Substitutions in an antibody Fv against anaerobic dehydrogenase

The target was anaerobic dehydrogenase, possibly a single domain of it: MAEFTKVSKVLLESNGIYFIECPGCKTLHPLHVGQHHKVRWDFDGNLEKPTFSPSLMVNGGHSSQCHSFIRNGQIQFLSDCHHALAGQTVDLPEVEEL

The starting Fv, numbered sequentially along each chain, was: VH: EVQLQESGPSLVKPSQTLSLTCSVTGDPSSYEVWSWIRKFPGNKLEYMGYINFNGKTYYHPSLKSRISITRDTSKNQYYLQLNSVTTEDTATYYCASETRPVWGAGTTVTVSS VL: DIVLTQSPATLSVTPGDSVSLSCRASQSLGFSLHWYQQKSHESPRLLIKYIMLRRSGIPSRFSGSGSGTDFTLSINSVETEDFGMYFCQQSRELPETFGGGTKLEIK

Structure prediction before any mutation:
Amino acid sequence: MAEFTKVSKVLLESNGIYFIECPGCKTLHPLHVGQHHKVRWDFDGNLEKPTFSPSLMVNGGHSSQCHSFIRNGQIQFLSDCHHALAGQTVDLPEVEEL
Amino acid sequence: EVQLQESGPSLVKPSQTLSLTCSVTGDPSSYEVWSWIRKFPGNKLEYMGYINFNGKTYYHPSLKSRISITRDTSKNQYYLQLNSVTTEDTATYYCASETRPVWGAGTTVTVSS
Amino acid sequence: DIVLTQSPATLSVTPGDSVSLSCRASQSLGFSLHWYQQKSHESPRLLIKYIMLRRSGIPSRFSGSGSGTDFTLSINSVETEDFGMYFCQQSRELPETFGGGTKLEIK
Repeated sequence: MAEFTKVSKVLLESNGIYFIECPGCKTLHPLHVGQHHKVRWDFDGNLEKPTFSPSLMVNGGHSSQCHSFIRNGQIQFLSDCHHALAGQTVDLPEVEEL
Repeated sequence: EVQLQESGPSLVKPSQTLSLTCSVTGDPSSYEVWSWIRKFPGNKLEYMGYINFNGKTYYHPSLKSRISITRDTSKNQYYLQLNSVTTEDTATYYCASETRPVWGAGTTVTVSS
Repeated sequence: DIVLTQSPATLSVTPGDSVSLSCRASQSLGFSLHWYQQKSHESPRLLIKYIMLRRSGIPSRFSGSGSGTDFTLSINSVETEDFGMYFCQQSRELPETFGGGTKLEIK
């Protein structure tokens, strides 16, 4: 298991990858910011209220599809999510301690 | 924080409708999802379904013909209705808030003639 | 439906022993694997979510590990309060499913 570090109330980090808790999918979503990854996000560097650009699509086209924007410490779920929080904007959950 | 408590009959006859209430106290989030889960004799757990903050429901495919999950948000109450019960529906029934998560204390329902 | 198979069905141990409880999934779960404890006459209590994140208030002797389809809950130095049922649960797809449980009991 890769080692994880809690870098803020809402962000985990492992090997240069950031992770958020997704309350819609009940899982962790990875966000790659390094230049060595084919799919990567621009991160504003705000650990407490992060913004990642562009949108995050997880499992596109599958029954577990999750589509969101992460802006100013909130997750904005688009209506095409296949979970209970579709269309809702919520604060990013605080991650538990390791 | 949030507390959940299930209430309803402890004994229901076969072919009747089982009706349970989940009463919520405390400070639930505006985006909460409420679910029903049951535990059969022998410790098998089954996720029955949910109702979300917009009233959208999900039902386990094996139950969808006889289950209804509804709400009265003004009373902070959430309801389970299970039609045409058999002895195989004997279980402890729990409601839960999914975003925490937090489970209620559970209520045991026996289906018997 | 995703099937979760827990083993062993029962673990009989003396307080102070260290144990591992297994959960195997019929398909890959990513991070969507969680562990619950249920003591007699109590509701289930979340111990660990997302394989390894311990919920606030859960003693550090509990830890989770694994990936893919194979997951483990470890208890280092079991205490008398730890006896009871342990369930894994997946949130990867609906319907959410639970393992059959492992009973941790005193030897």

Nothing was measured in the laboratory; every structure and outcome was a computed prediction.

The first candidate, light-chain S91N, was predicted to be a far worse binder than the starting design, which remained the reference. Ser91 in CDR-L3 had lain against target Lys26 and hydrogen-bonded to its backbone. The variant could not be placed reliably, so a poor fit of the longer amide was only a possible explanation.

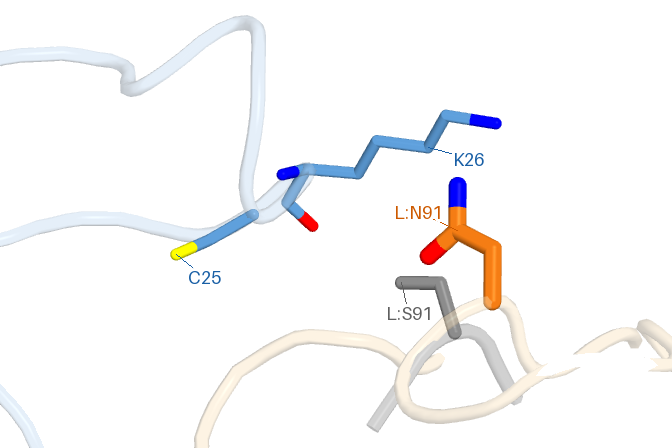
Light-chain S91N, with the old side chain gray, the new one orange, and target Cys25 and Lys26 blue. Throughout, dashed lines are the polar contacts of just the one model drawn; the discussion ignores those that don't recur across predictions.

Following heavy-chain T99L + light-chain S91T, the target was predicted to be bound better than by the reference. Thr91 kept both of serine's interactions with target Lys26 while adding a methyl group. In CDR-H3, Leu99 met target Pro23 where threonine had lacked a steady partner, although heavy-chain Tyr31 left target Leu85. Either gain in nonpolar surface may have helped, and both substitutions were carried forward.

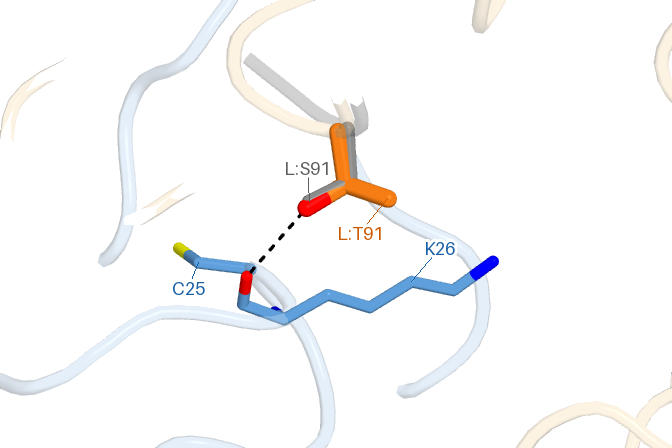
Light-chain S91T beside target Cys25 and Lys26.

All told, the light-chain M52F variant was expected to bind much like the reference. In CDR-L2, phenylalanine kept methionine's contact with target Phe4 and also reached Leu98, suggesting that either hydrophobic residue suited this patch. It was not retained.

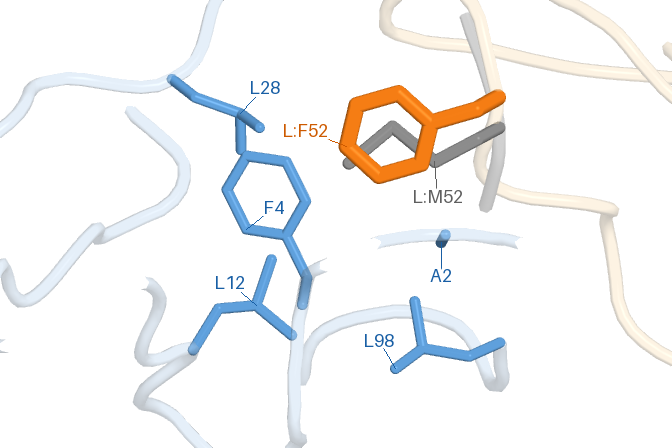
Light-chain M52F among target Phe4, Leu12, Leu28 and Leu98.

As for light-chain R55F, predicted binding suffered severely, and the reference stood. Arg55 in CDR-L2 had rested against target Glu96. Losing a positive charge beside this acid may have been costly, but the variant's placement was too uncertain to tell.

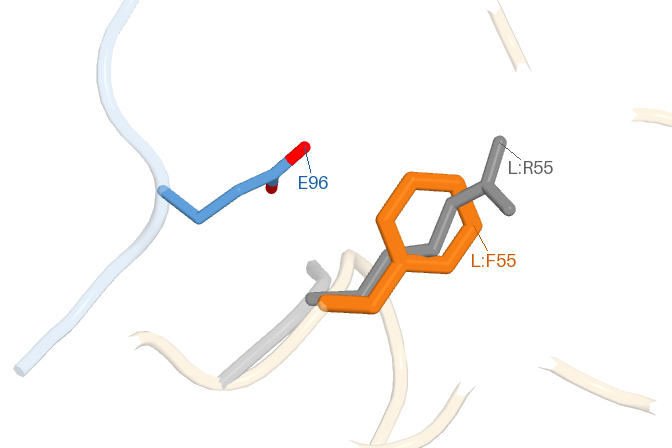
Light-chain R55F near target Glu96, with the variant laid onto the earlier pose.

If the binder took on light-chain R54H, its engagement with the target was expected to be preserved. Arg54 in CDR-L2 had hydrogen-bonded to the backbones of target Glu97 and Leu98, whereas histidine only grazed target Glu96 and Glu97. Those bonds to the target's tail appeared dispensable, but arginine stayed.

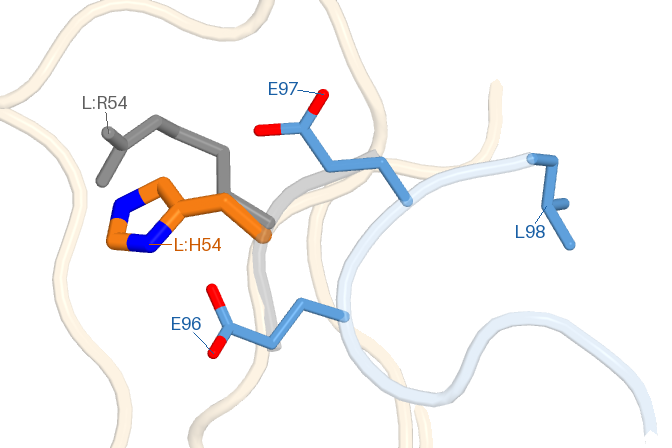
Light-chain R54H beside target Glu96, Glu97 and Leu98.

Light-chain S32W + Y50N was modelled as a worse binder and set aside. In CDR-L1, Trp32 traded serine's hydrogen bond to target Thr27 for packing against Thr27, Val58 and Asn59. In CDR-L2, Tyr50 had hydrogen-bonded to target Glu21 and covered Glu21, Lys26, Thr27 and Leu28; asparagine merely brushed the last two. The binder shifted, with heavy-chain Val33, Tyr50 and Asn52 losing contacts to target Ala84, and heavy-chain Tyr31 reaching target Pro23, Asp91 and Pro93. Added bulk, the missing ring or both may have displaced it.

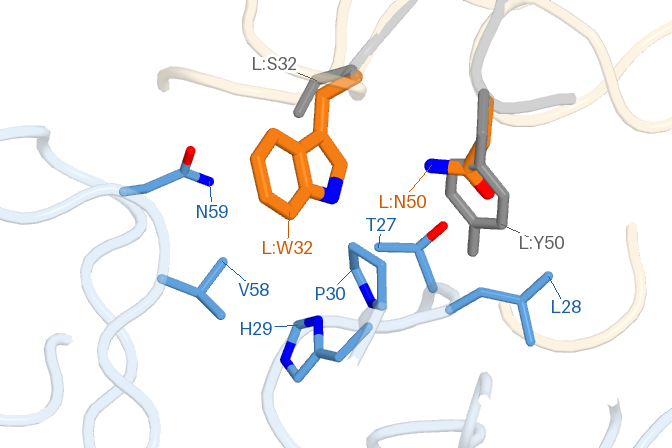
Light-chain S32W + Y50N near target Thr27, Leu28, Val58 and Asn59, with the old binder laid onto the new pose.

After light-chain Y50T + L53A, the target was predicted to be bound far worse than by the reference, which stood. No dependable arrangement emerged. Smaller side chains presumably could not replace Tyr50 over target Glu21 and Lys26 to Leu28 together with Leu53 against target Leu12, Val95, Glu96 and Leu98.

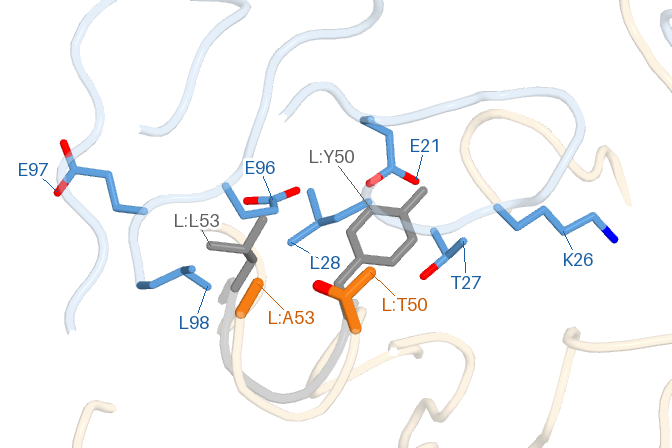
Light-chain Y50T + L53A with target Glu21, Lys26, Leu28, Glu96 and Leu98.

Overall, the heavy-chain L99I + light-chain M52F variant was computed to bind about as well as the reference. Ile99 kept target Pro23 and added Leu85, while Phe52 extended from target Phe4 to Met1, Leu28 and Leu98. The broader hydrophobic contact brought no evident benefit, and neither substitution was kept.

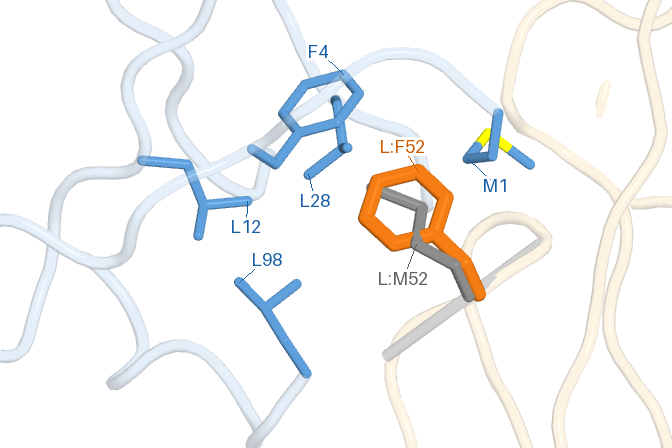
Light-chain M52F among target Met1, Phe4, Leu28 and Leu98.

In the case of light-chain T91S + E96D, predicted binding suffered, and the pair was dropped. Both CDR-L3 positions kept their interactions with target Lys26, including the salt bridge from position 96, but heavy-chain Glu98 no longer packed against that lysine. Removing a methyl group, shortening the acid or both may have loosened the fit around it.

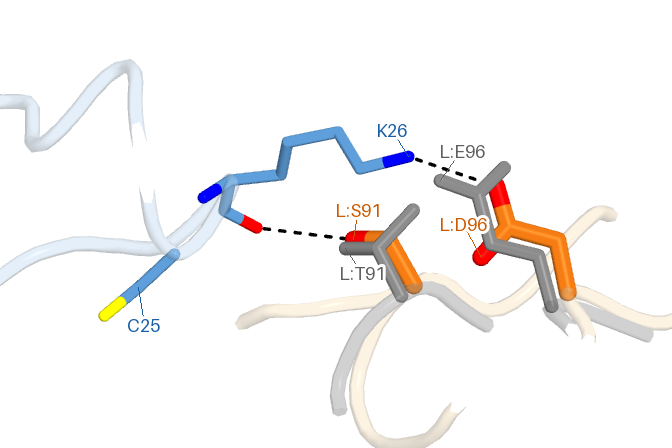
Light-chain T91S + E96D beside target Cys25 and Lys26.

Once the binder took on heavy-chain N54K, its predicted engagement was enhanced, making this candidate the reference. Like asparagine, the CDR-H2 lysine scarcely reached target Gln88, so local contacts did not explain the gain. Elsewhere, light-chain Arg55 formed a salt bridge with target Glu96.

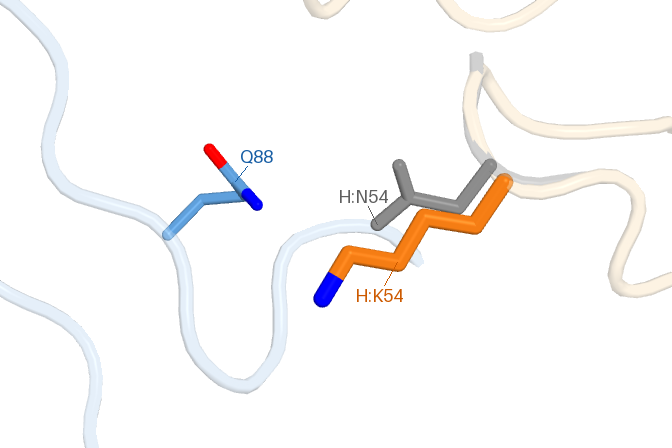
Heavy-chain N54K near target Gln88.

Heavy-chain F53P + light-chain L94Y was predicted to be a better binder and became the reference. In CDR-H2, proline gave up most of phenylalanine's contact with target Gln88. In CDR-L3, tyrosine skimmed target His82, His83 and Ala84, where leucine had made no lasting contact. Heavy-chain Asn52 gained packing against target Ala84, while the light-chain Arg55 salt bridge disappeared. Proline may have shaped its loop favorably, but its effect could not be separated from tyrosine's.

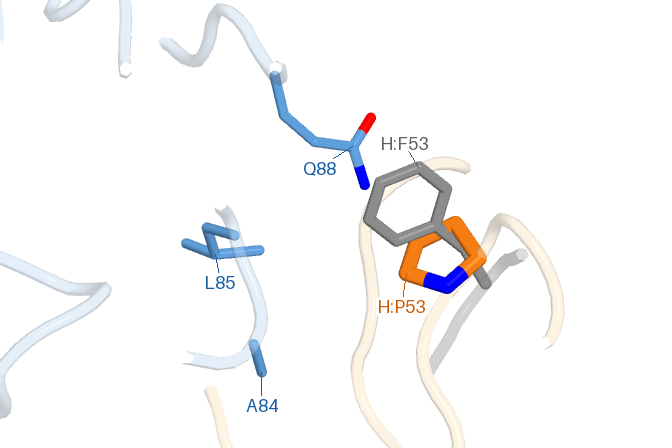
Heavy-chain F53P near target Ala84, Leu85 and Gln88.

Following heavy-chain Y50I + light-chain R92L, the target was expected to be bound less well, and the reference stood. Tyr50 in CDR-H2 had pressed against target Ala84 and hydrogen-bonded to its backbone, and Arg92 in CDR-L3 had hydrogen-bonded to target Ser64. Their aliphatic replacements, lacking side-chain donors, hardly reached either partner. New contacts of heavy-chain Tyr58 with target Ala84 and light-chain Arg55 with target Glu96 apparently did not compensate.

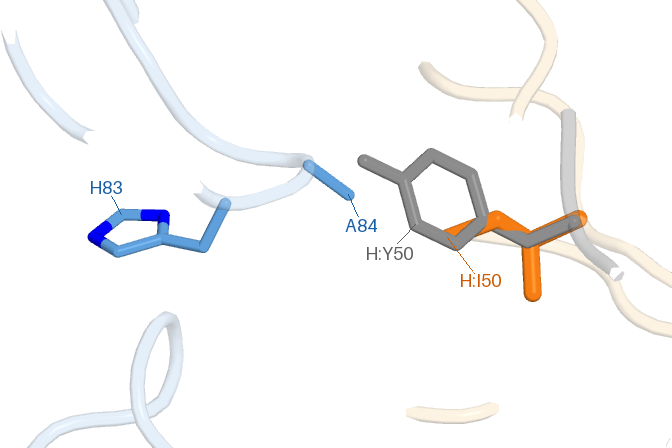
Heavy-chain Y50I beside target His83 and Ala84.

On balance, light-chain M52F, tried alone on the newer reference, left predicted binding about the same. The ring again added target Leu98 to the existing Phe4 contact, and methionine was retained.

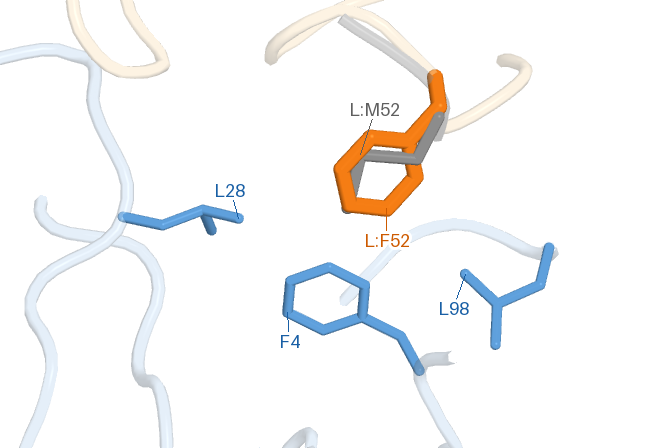
Light-chain M52F among target Phe4, Leu28 and Leu98.

With heavy-chain Y50I + light-chain R92G, modelled binding suffered, and the candidate was discarded. The hydrogen bonds to target Ala84 and Ser64 again gave way to glancing contact, with the same gains by heavy-chain Tyr58 and light-chain Arg55. Because both Y50I candidates also removed Arg92, neither position could be blamed alone.

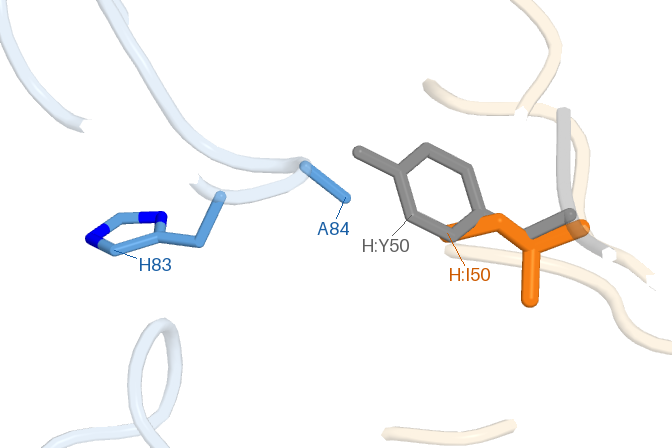
Heavy-chain Y50I near target His83 and Ala84.

If the binder acquired light-chain Y50F + L53M, its engagement was predicted to be preserved. Phe50 lost the hydrogen bond to target Glu21 but kept all of tyrosine's packing, suggesting that the ring mattered more than the hydroxyl. Met53 kept target Leu12 and Leu98 and added target Val95 and Glu96, while light-chain Arg54 lost its bond to target Leu98. The pair was not adopted.

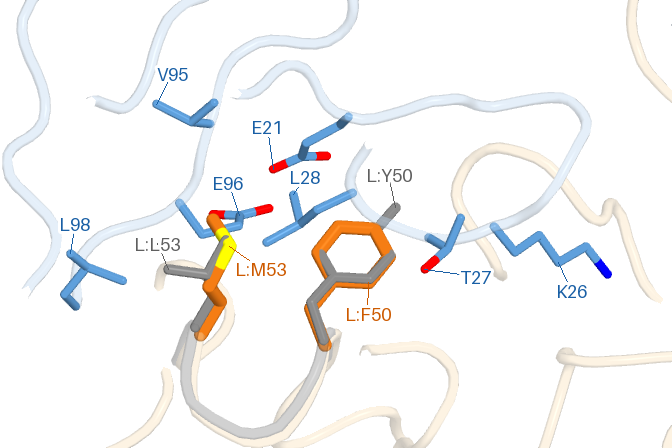
Light-chain Y50F + L53M with target Glu21, Lys26, Leu28, Val95, Glu96 and Leu98.

Heavy-chain S29D + light-chain M52F was computed to be a neutral change and was not kept. Position 29 in CDR-H1 had no steady partner before or after. Phe52 again touched target Phe4 and Leu98, heavy-chain Leu99 reached target Leu85, and light-chain Leu53 reached target Val95, all without apparent advantage.

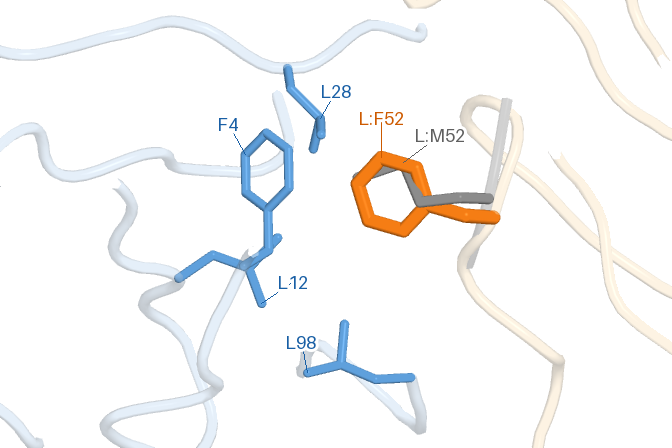
Light-chain M52F among target Phe4, Leu12, Leu28 and Leu98.

After heavy-chain S30E, the target was expected to be bound about as well as by the reference, which stood. Neither residue at this CDR-H1 position engaged the target consistently, which probably left the new charge little to act on.

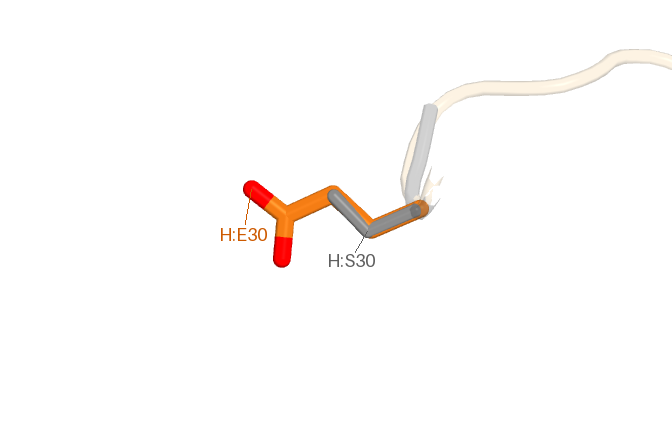
Heavy-chain S30E, with no target residue close enough to be drawn.

All told, the heavy-chain Y31S + light-chain M52F variant was predicted to bind much as before and was not adopted. In CDR-H1, tyrosine's packing against target Val90 became serine's faint contact with Leu85, Thr89 and Val90. Phe52 added target Leu28 and Leu98, heavy-chain Val33 met target Leu85, and light-chain Arg54 formed a salt bridge with target Glu97. Either Tyr31 contributed little or these gains offset its loss.

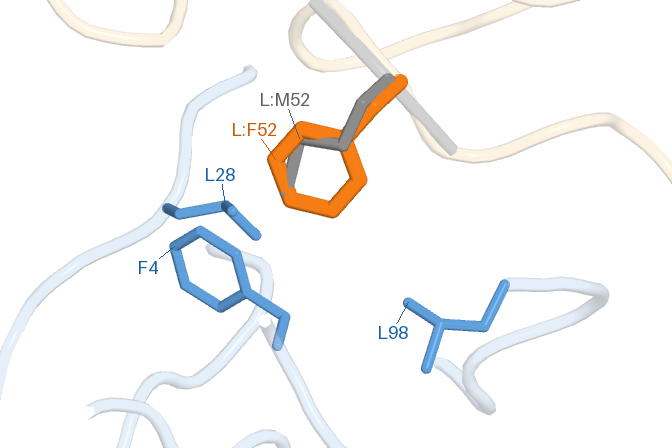
Light-chain M52F beside target Phe4, Leu28 and Leu98.

The best design combined heavy-chain F53P + N54K + T99L with light-chain S91T + L94Y. It had a confidently modelled interface and was predicted to bind far better than the start.

Its sequence was: VH: EVQLQESGPSLVKPSQTLSLTCSVTGDPSSYEVWSWIRKFPGNKLEYMGYINPKGKTYYHPSLKSRISITRDTSKNQYYLQLNSVTTEDTATYYCASELRPVWGAGTTVTVSS VL: DIVLTQSPATLSVTPGDSVSLSCRASQSLGFSLHWYQQKSHESPRLLIKYIMLRRSGIPSRFSGSGSGTDFTLSINSVETEDFGMYFCQQTREYPETFGGGTKLEIK

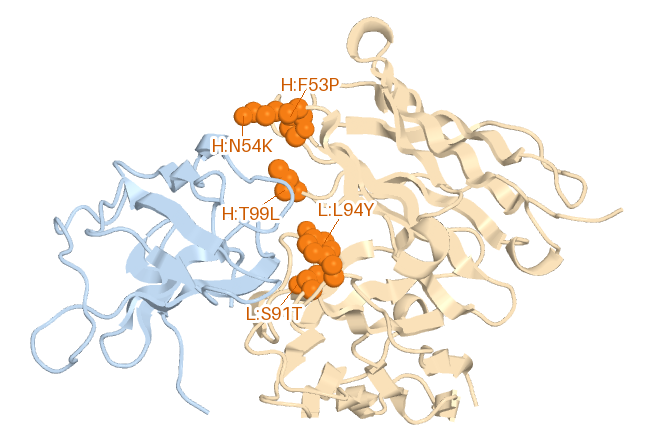
The final complex, with the target pale blue, the binder pale orange and side chains differing from the start as orange spheres.

The predictions favored a binder that surrounded target Lys26 with two glutamates, heavy-chain Glu98 and light-chain Glu96, a small hydroxyl residue at light-chain 91, and an aromatic ring at light-chain 50. Hydrophobic light-chain residues 31, 52 and 53 covered target Phe4, Leu12, Phe19, Leu28 and Leu98, while light-chain Lys49 paired with target Glu21 and Glu96. The favored design also made hydrogen bonds from heavy-chain Tyr50 and Asn52 to the backbone of target Ala84, and from light-chain Ser32 and Arg92 to target Thr27 and Ser64, respectively. Heavy-chain Pro53, Lys54 and Leu99 and light-chain Tyr94 accompanied gains despite little final contact, although only Lys54 was tested alone.

The predictions disfavored asparagine at light-chain 91 and phenylalanine at light-chain 55. In paired substitutions, they also disfavored shrinking light-chain Tyr50 alongside a bulky residue 32 or a small residue 53, trimming light-chain Thr91 and Glu96, and removing heavy-chain Tyr50 together with light-chain Arg92. Wider hydrophobic contact at light-chain 52 was tolerated but brought no predicted gain.